# Substitutions in a nanobody designed against RelE

The target is addiction module toxin RelE from Rhodospirillales.

Target sequence: MQVVATRRYDRQARKLLTAEERARAELEIAAAPEAWPVIPGTGGARKARAGRGGRGKSGGARIIYFAMTARGLLILLYAYAKGKKENLSDAEKKELREIVKAIQAQG

Starting nanobody, numbered sequentially along the chain: QVQLAESGGGLVQPGGSLRLSCSASGGFDSIFAMGWYRQAPGKQRELVASIFTFSKNVTNYADSVKGRFTISRDNVEKRVYLEMNNLKPEDTAVYYCNAFEPSKEYWGQGTQVTVSS

The predicted pose of the binder on its target:
């Protein structure tokens, strides 16, 4: 499974997670990329939970990603803290749908 | 607002090489993917090559150009390149630089590539 990240994810994860926390979360997602539910309305993006600052998975960070398992590719899209955001807005879901569509169309 | 500028097109003999360049201004860091499309007269625009601006480059090619064309990018100069080798008459087209950021797609003005004896 090749793991790649958008520039947005890199900036968000750097502010939110230690390097160790980020590496652990990304490895867990890559090991079971279909373990987390698909976000409705995004064309297949998923939301994973990750621990940070001693908070455990339920109280920590959220990682939005898209997996192209047939291609062996995992794409990290967004990261944010649970306390800053409960759910993605309709506008954010539309944005994710366009990103996923572009990734799939180009291959 | 992203603006794209292409260069490097021209007339070349079959078997020759050209290098197309596309510079992006006004928002390079927000661009998610860049690529090249081409359109020959009377034909639909088709994808030639694309590159995603992920932490590692992910490239895609049309089957008709695999092994002959190479897409690359230069983050320092904020440019994307298309190296075209072993050019054939069927590669004759207007080549367009394309860029995508979430919810927005940008196109260059196009550069003519003509492969003829």
């Amino acid at each position: 499974m090749q793991v790649v990240a958008t520039r947005r994810y890199d900036r968000q994860a750097r502010k939110l997670l230690t390097a160790e926390e980020r590496a652990r979360a990304e490895l867990e997602i890559a090991a079971a990329p279909e373990a987390w539910p698909v976000i409705p309305g995004t064309g297949g993006a998923r939301k994973a939970r990750a621990g940070r600052g001693g908070r455990g998975k339920s109280g920590g960070a959220r990682i939005i990603y898209f997996a192209m398992t047939a291609r062996g590719l995992l794409i990290l899209l967004y990261a944010y803290a649970k306390g800053k955001k409960e759910n993605l807005s309709d506008a954010e879901k539309k944005e994710l749908r366009e990103i996923v569509k572009a990734i799939q169309a180009q291959g | 607002q992203v603006q794209l500028a292409e260069s490097g097109g021209g007339l070349v003999q079959p078997g020759g090489s050209l290098r197309l360049s596309c510079s992006a201004s006004g928002g390079f860091d927000s661009i998610f993917a860049m690529g090249w499309y081409r359109q020959a007269p009377g034909k639909q625009r088709e994808l030639v090559a694309s590159i995603f601006t992920f932490s590692k480059n992910v490239t895609n090619y049309a089957d008709s150009v695999k092994g002959r064309f190479t897409i690359s990018r230069d983050n320092v100069e904020k440019r994307v390149y298309l190296e075209m080798n072993n050019l054939k008459p069927e590669d004759t087209a207007v080549y367009y630089c394309n860029a995508f950021e979430p919810s927005k797609e940008y196109w260059g003005q196009g550069t003519q590539v003509t492969v003829s004896s």

All structures and binding effects described here are computed, not measured.

## 1. Positions 29, 32, 52 and 100

Changing the nanobody from D to P at position 29, F to L at 32, F to Y at 52 and F to L at 100 greatly reduces predicted binding. Originally, D29 forms a salt bridge with target R7, and the three phenylalanines contact a target helix spanning E98 to Q106. The variant cannot be placed reliably, and no single substitution can be blamed.

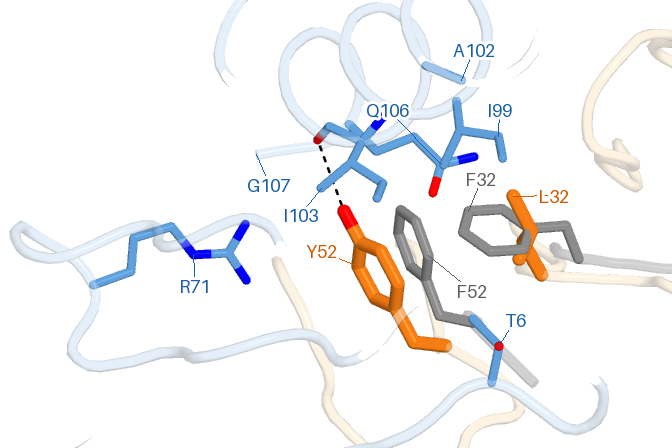
Binder substitutions F to Y at 52 and F to L at 32 near target I99, I103 and Q106, with old side chains gray, new ones orange and target residues blue. Only one of the repeated predictions is pictured each time, with dashes for its possible hydrogen bonds; the text follows the consensus of the predictions, so the two can differ.

## 2. Position 102

With P to I at position 102, the nanobody is predicted to bind worse. In CDR3, P102 rests against target helix residues E95 and I99. The isoleucine's contacts are uncertain, but the rigid proline ring may help shape the loop for this surface.

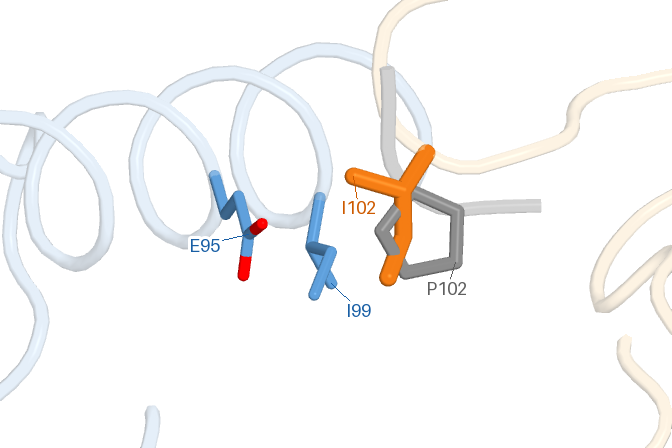
P to I at binder position 102, beside target E95 and I99.

## 3. Positions 50, 54, 55 and 56

Predicted binding falls sharply with S to H at position 50, F to L at 54, S to W at 55 and K to Y at 56. Before the change, S50 hydrogen-bonds to target Q106, S55 bonds to the backbone of target A5, and F54 covers target V4, A5, T6, I75 and I103. Bulky replacements for the serines may crowd CDR2, although no dependable complex is available to show this.

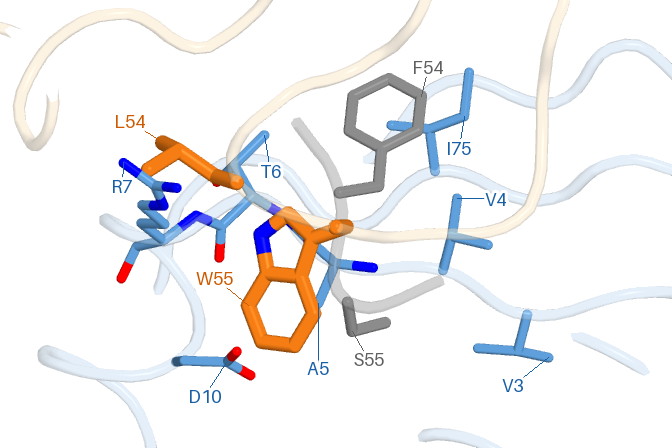
F to L at 54 and S to W at 55, overlaid on the earlier binder pose near target V4, A5 and T6.

## 4. Position 54

A variant with F to P at position 54 is predicted to bind far worse. Its placement is unresolved. Proline probably cannot cover the largely nonpolar patch around target V4 and I75 as phenylalanine does, and it may also distort the neighboring binder backbone.

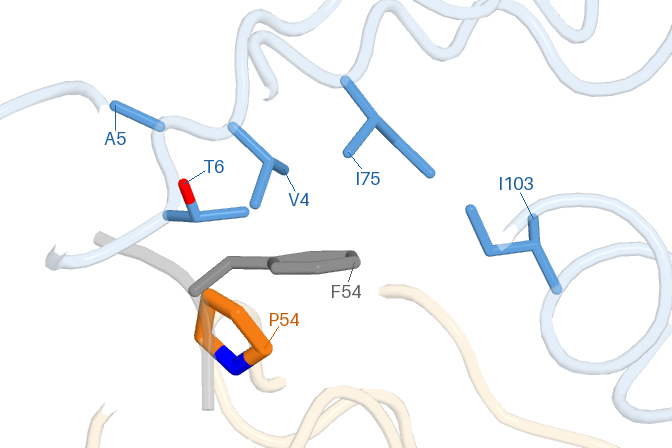
F to P at binder position 54, with target V4, T6, I75 and I103.

## 5. Position 52

Substituting F to M at position 52 improves predicted binding. Methionine keeps the contacts with target I103 and Q106, and its flexible chain may fit them better than a rigid ring. Elsewhere, binder S50 shifts its hydrogen bond to the backbone of target Q106, which binder F100 now also touches. Binder F28 loses its bond to target R7, and binder F32 loses target I103. This variant becomes the parent sequence, on which further substitutions are made.

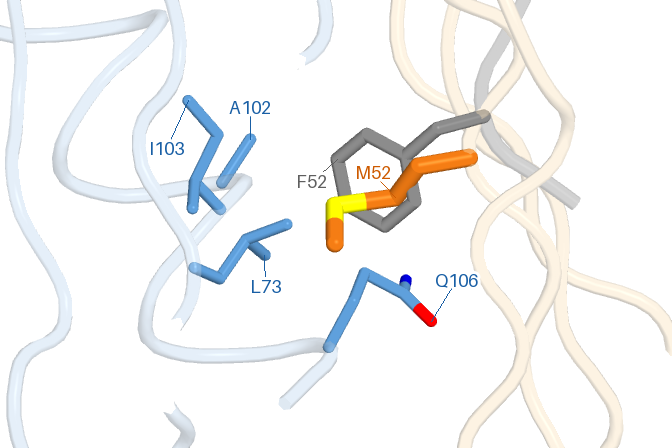
F to M at binder position 52, near target L73, I103 and Q106.

## 6. Positions 32, 50, 54 and 55

Combining F to Y at position 32, S to D at 50, F to G at 54 and S to N at 55 strongly reduces predicted binding. No reliable complex emerges. Glycine removes the ring covering target V4 and I75, a plausible cause given variant 4, but the new charge beside target Q106 or the other substitutions may contribute.

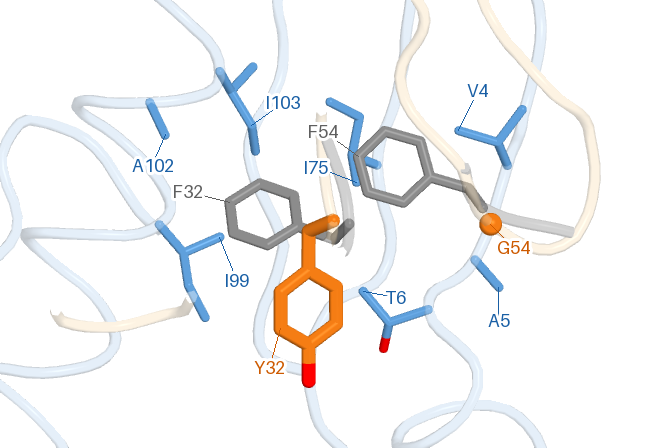
F to G at 54 and F to Y at 32, overlaid on the earlier binder pose near target V4, I75 and I99.

## 7. Position 52

After M to L at position 52, the nanobody is predicted to bind worse. Leucine still meets target I103 and Q106, while binder S50 gains a hydrogen bond to Q106 and binder F100 loses contact with it. These shifts do not clearly explain the result. Unbranched methionine may simply adapt better than either leucine or phenylalanine.

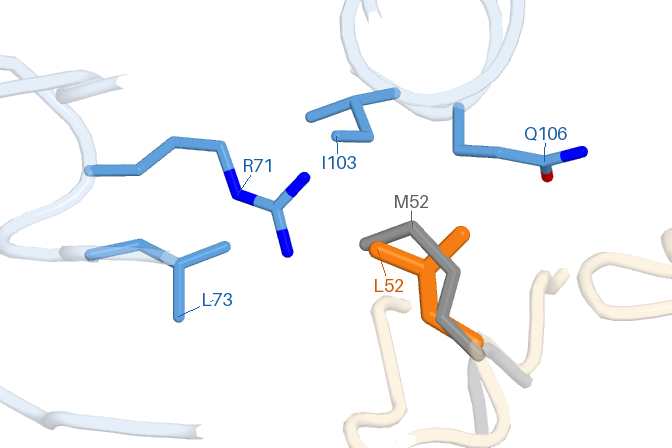
M to L at binder position 52, near target L73, I103 and Q106.

## 8. Position 54

Predicted binding is greatly reduced by F to N at position 54. The new contacts cannot be assigned, but a small polar amide is probably a poor replacement for a ring lying against target V4, I75 and I103.

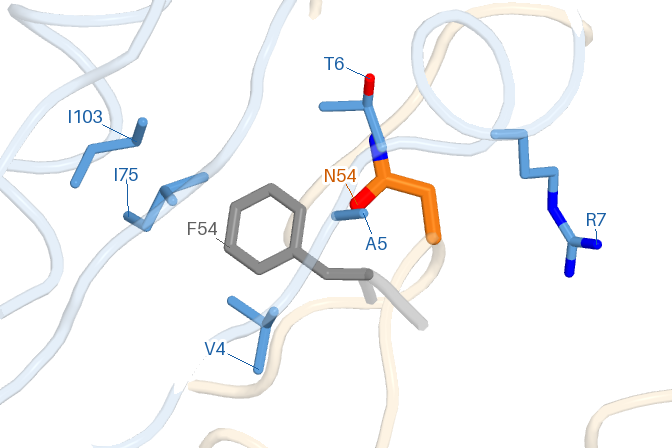
F to N at 54, overlaid on the earlier binder pose beside target V4, I75 and I103.

## 9. Positions 52, 55, 101 and 102

The variant carrying M to F at position 52, S to T at 55, E to R at 101 and P to G at 102 is predicted to bind much worse. It reverses the favorable methionine substitution and removes the proline facing target E95 and I99, whereas binder E101 has no steady contact to lose. With its position on the target uncertain, the individual effects remain unknown.

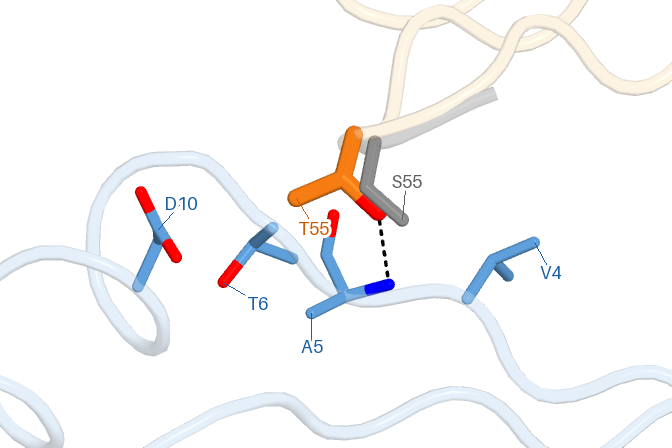
S to T at binder position 55, near target V4, A5 and T6.

## 10. Position 33

With A to I at position 33, predicted binding is greatly improved. Alanine at this CDR1 site touches only target Q106, while isoleucine also reaches A102 and I103, probably filling spare space along the helix with nonpolar surface. Binder N60 gains a hydrogen bond to target R71 and contact with Q106. Binder S50 trades its bond to the Q106 backbone for one to the side chain, and binder F32 loses target A102. The parent sequence now carries I33 and M52.

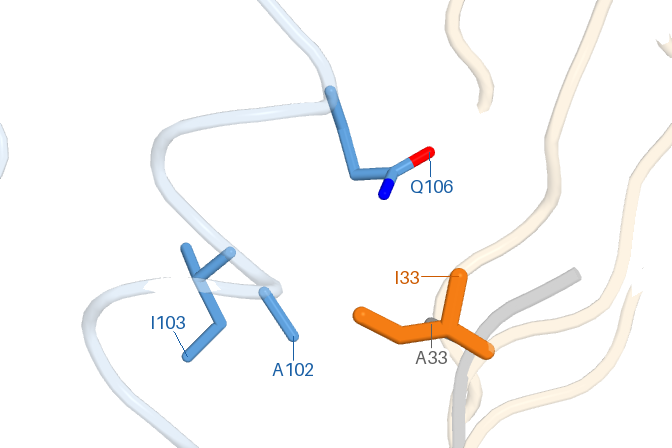
A to I at binder position 33, beside target A102, I103 and Q106.

## 11. Position 54

Changing F to R at position 54 sharply reduces predicted binding. The variant has no well-defined placement. Arginine is large, but its charge is probably costly to bury against target V4 and I75, suggesting that size alone is insufficient.

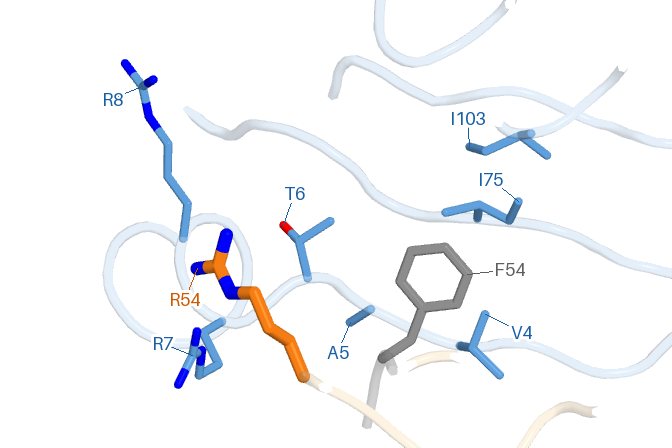
F to R at 54, overlaid on the earlier binder pose near target V4, R7, R8 and I75.

## 12. Positions 30, 55, 58 and 102

Together, S to W at position 30, S to V at 55, V to I at 58 and P to K at 102 give far worse predicted binding. In the parent sequence, S30 has no consistent partner, S55 bonds to target A5, V58 touches target L73, and P102 meets the target helix. Losing the proline may matter again, but the new interface is unresolved and no cause is isolated.

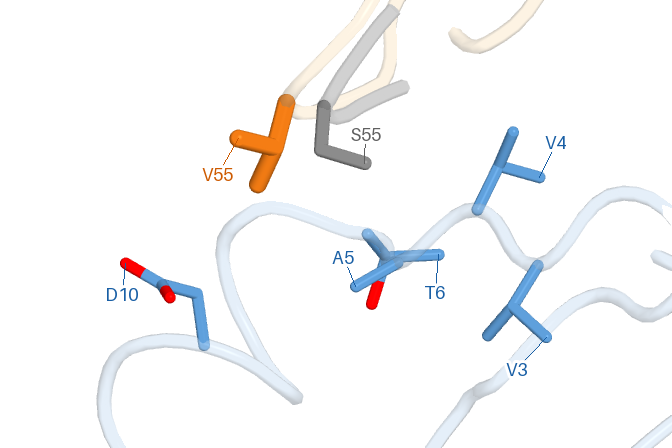
S to V at binder position 55, near target V4, A5 and D10.

## 13. Position 103

Predicted binding is essentially unchanged by S to G at position 103. Serine only grazes target E98, whereas glycine hydrogen-bonds to it through the backbone, and binder F100 gains contact with target I99. Added loop flexibility may offset these gains. The parent sequence keeps serine.

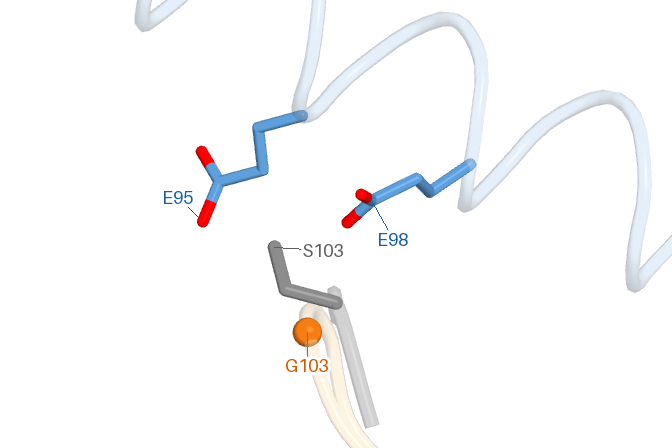
S to G at binder position 103, beside target E95 and E98.

## 14. Position 54

The nanobody with F to L at position 54 is predicted to bind worse. Leucine retains target V4, A5, T6 and I75 but no longer reaches I103. The penalty is milder than for proline, asparagine or arginine, suggesting that a sizable nonpolar side chain partly replaces the broad aromatic ring.

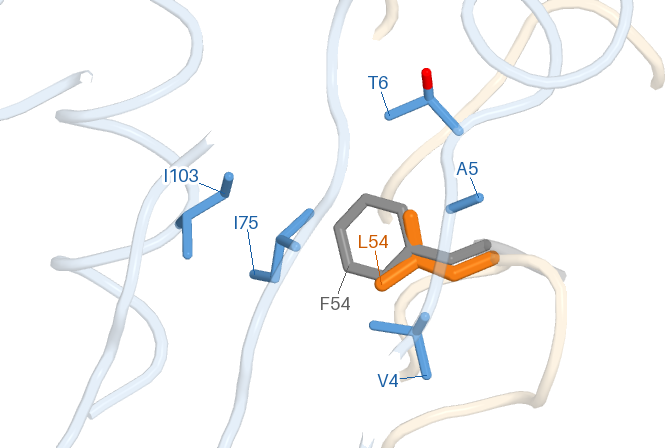
F to L at binder position 54, with target V4, I75 and I103.

## 15. Position 56

Substituting K to R at position 56 greatly reduces predicted binding. Lysine lightly touches target Q2 and V4, while arginine makes no steady contact. Binder N60 exchanges its hydrogen bond to target R71 for one to the backbone of target Q106. These modest changes do not account for so large an effect.

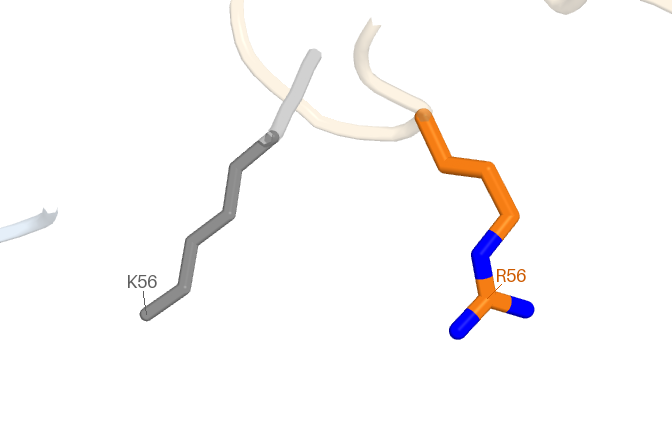
K to R at position 56, with the old binder overlaid on the new pose and no target residue near enough to draw.

## 16. Positions 32, 55, 56 and 103

A variant combining F to L at position 32, S to N at 55, K to R at 56 and S to G at 103 is predicted to bind better. Binder N55 preserves the hydrogen bonds to the backbone of target A5, and both N55 and R56 lie against target V4. Binder G103 bonds to target E98, and binder F100 gains target I99, which L32 only brushes. Binder F54 loses target I103, so that contact appears dispensable.

Alone, R56 is strongly unfavorable and G103 is neutral, so the gain seems to depend on context, perhaps a better fit of CDR2 along the target strand. All four substitutions enter the parent sequence.

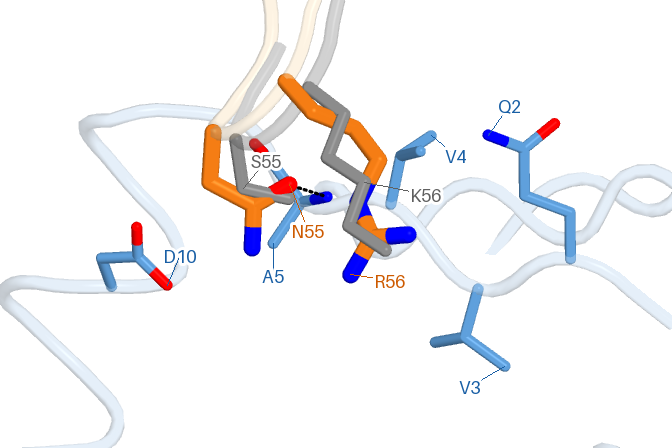
S to N at binder position 55 and K to R at 56, near target Q2, V4 and A5.

## 17. Positions 32, 54, 55 and 100

Predicted binding drops steeply with L to A at position 32, F to I at 54, N to S at 55 and F to Y at 100. The variant removes the ring facing target V4 and I75 and adds a hydroxyl to the ring facing target E98, I99 and A102. Losing F54 is a likely contributor, though the complex is too uncertain to confirm it. The parent sequence is retained.

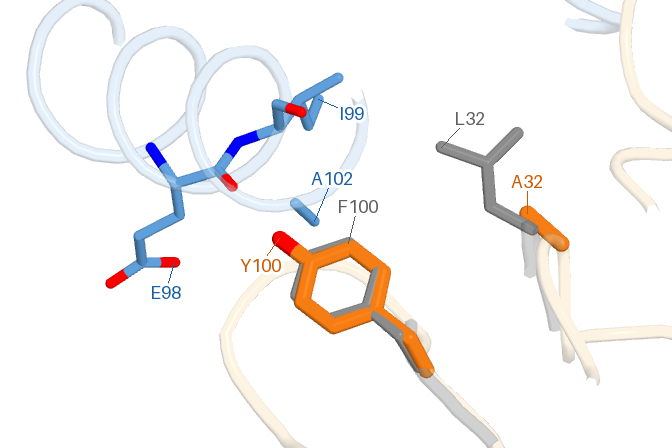
F to Y at 100 and L to A at 32, overlaid on the earlier binder pose near target E98, I99 and A102.

## Final design and target preferences

Variant 16 is the best overall and is predicted to bind far better than the starting nanobody. It carries L32, I33, M52, N55, R56 and G103, and its interface is modelled with confidence.

Final sequence: QVQLAESGGGLVQPGGSLRLSCSASGGFDSILIMGWYRQAPGKQRELVASIMTFNRNVTNYADSVKGRFTISRDNVEKRVYLEMNNLKPEDTAVYYCNAFEPGKEYWGQGTQVTVSS

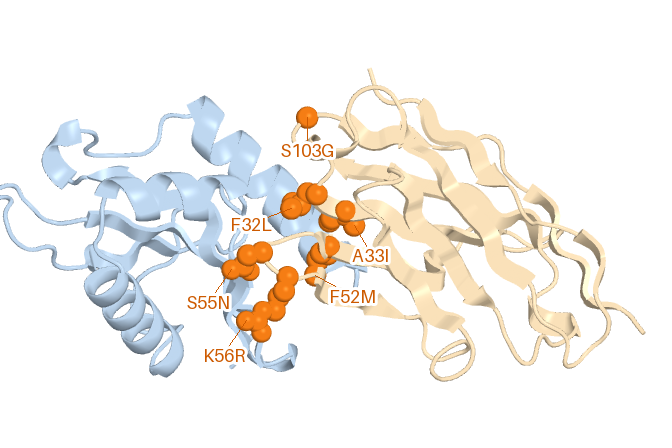
The final complex, with the target pale blue, the binder pale orange and side chains that differ from the start as orange spheres.

The predictions favor a binder that engages both the target strand around V4 and A5 and the target helix from E95 to Q106. On the strand, they favor phenylalanine at binder position 54, next to a small polar residue at 55, serine or asparagine, that hydrogen-bonds to the target backbone. On the helix, they favor a space-filling isoleucine at binder position 33, flexible methionine at 52 and proline at 102. Binder F100 adds helix packing, and binder S50 and N60 supply hydrogen bonds to target Q106 and R71, although none of these three is tested alone.

The changes to avoid are replacing F54, especially with proline or a polar or charged residue, placing leucine or phenylalanine at 52, and giving up P102. Arginine at 56 is disfavored on its own and is supported only alongside L32, N55 and G103.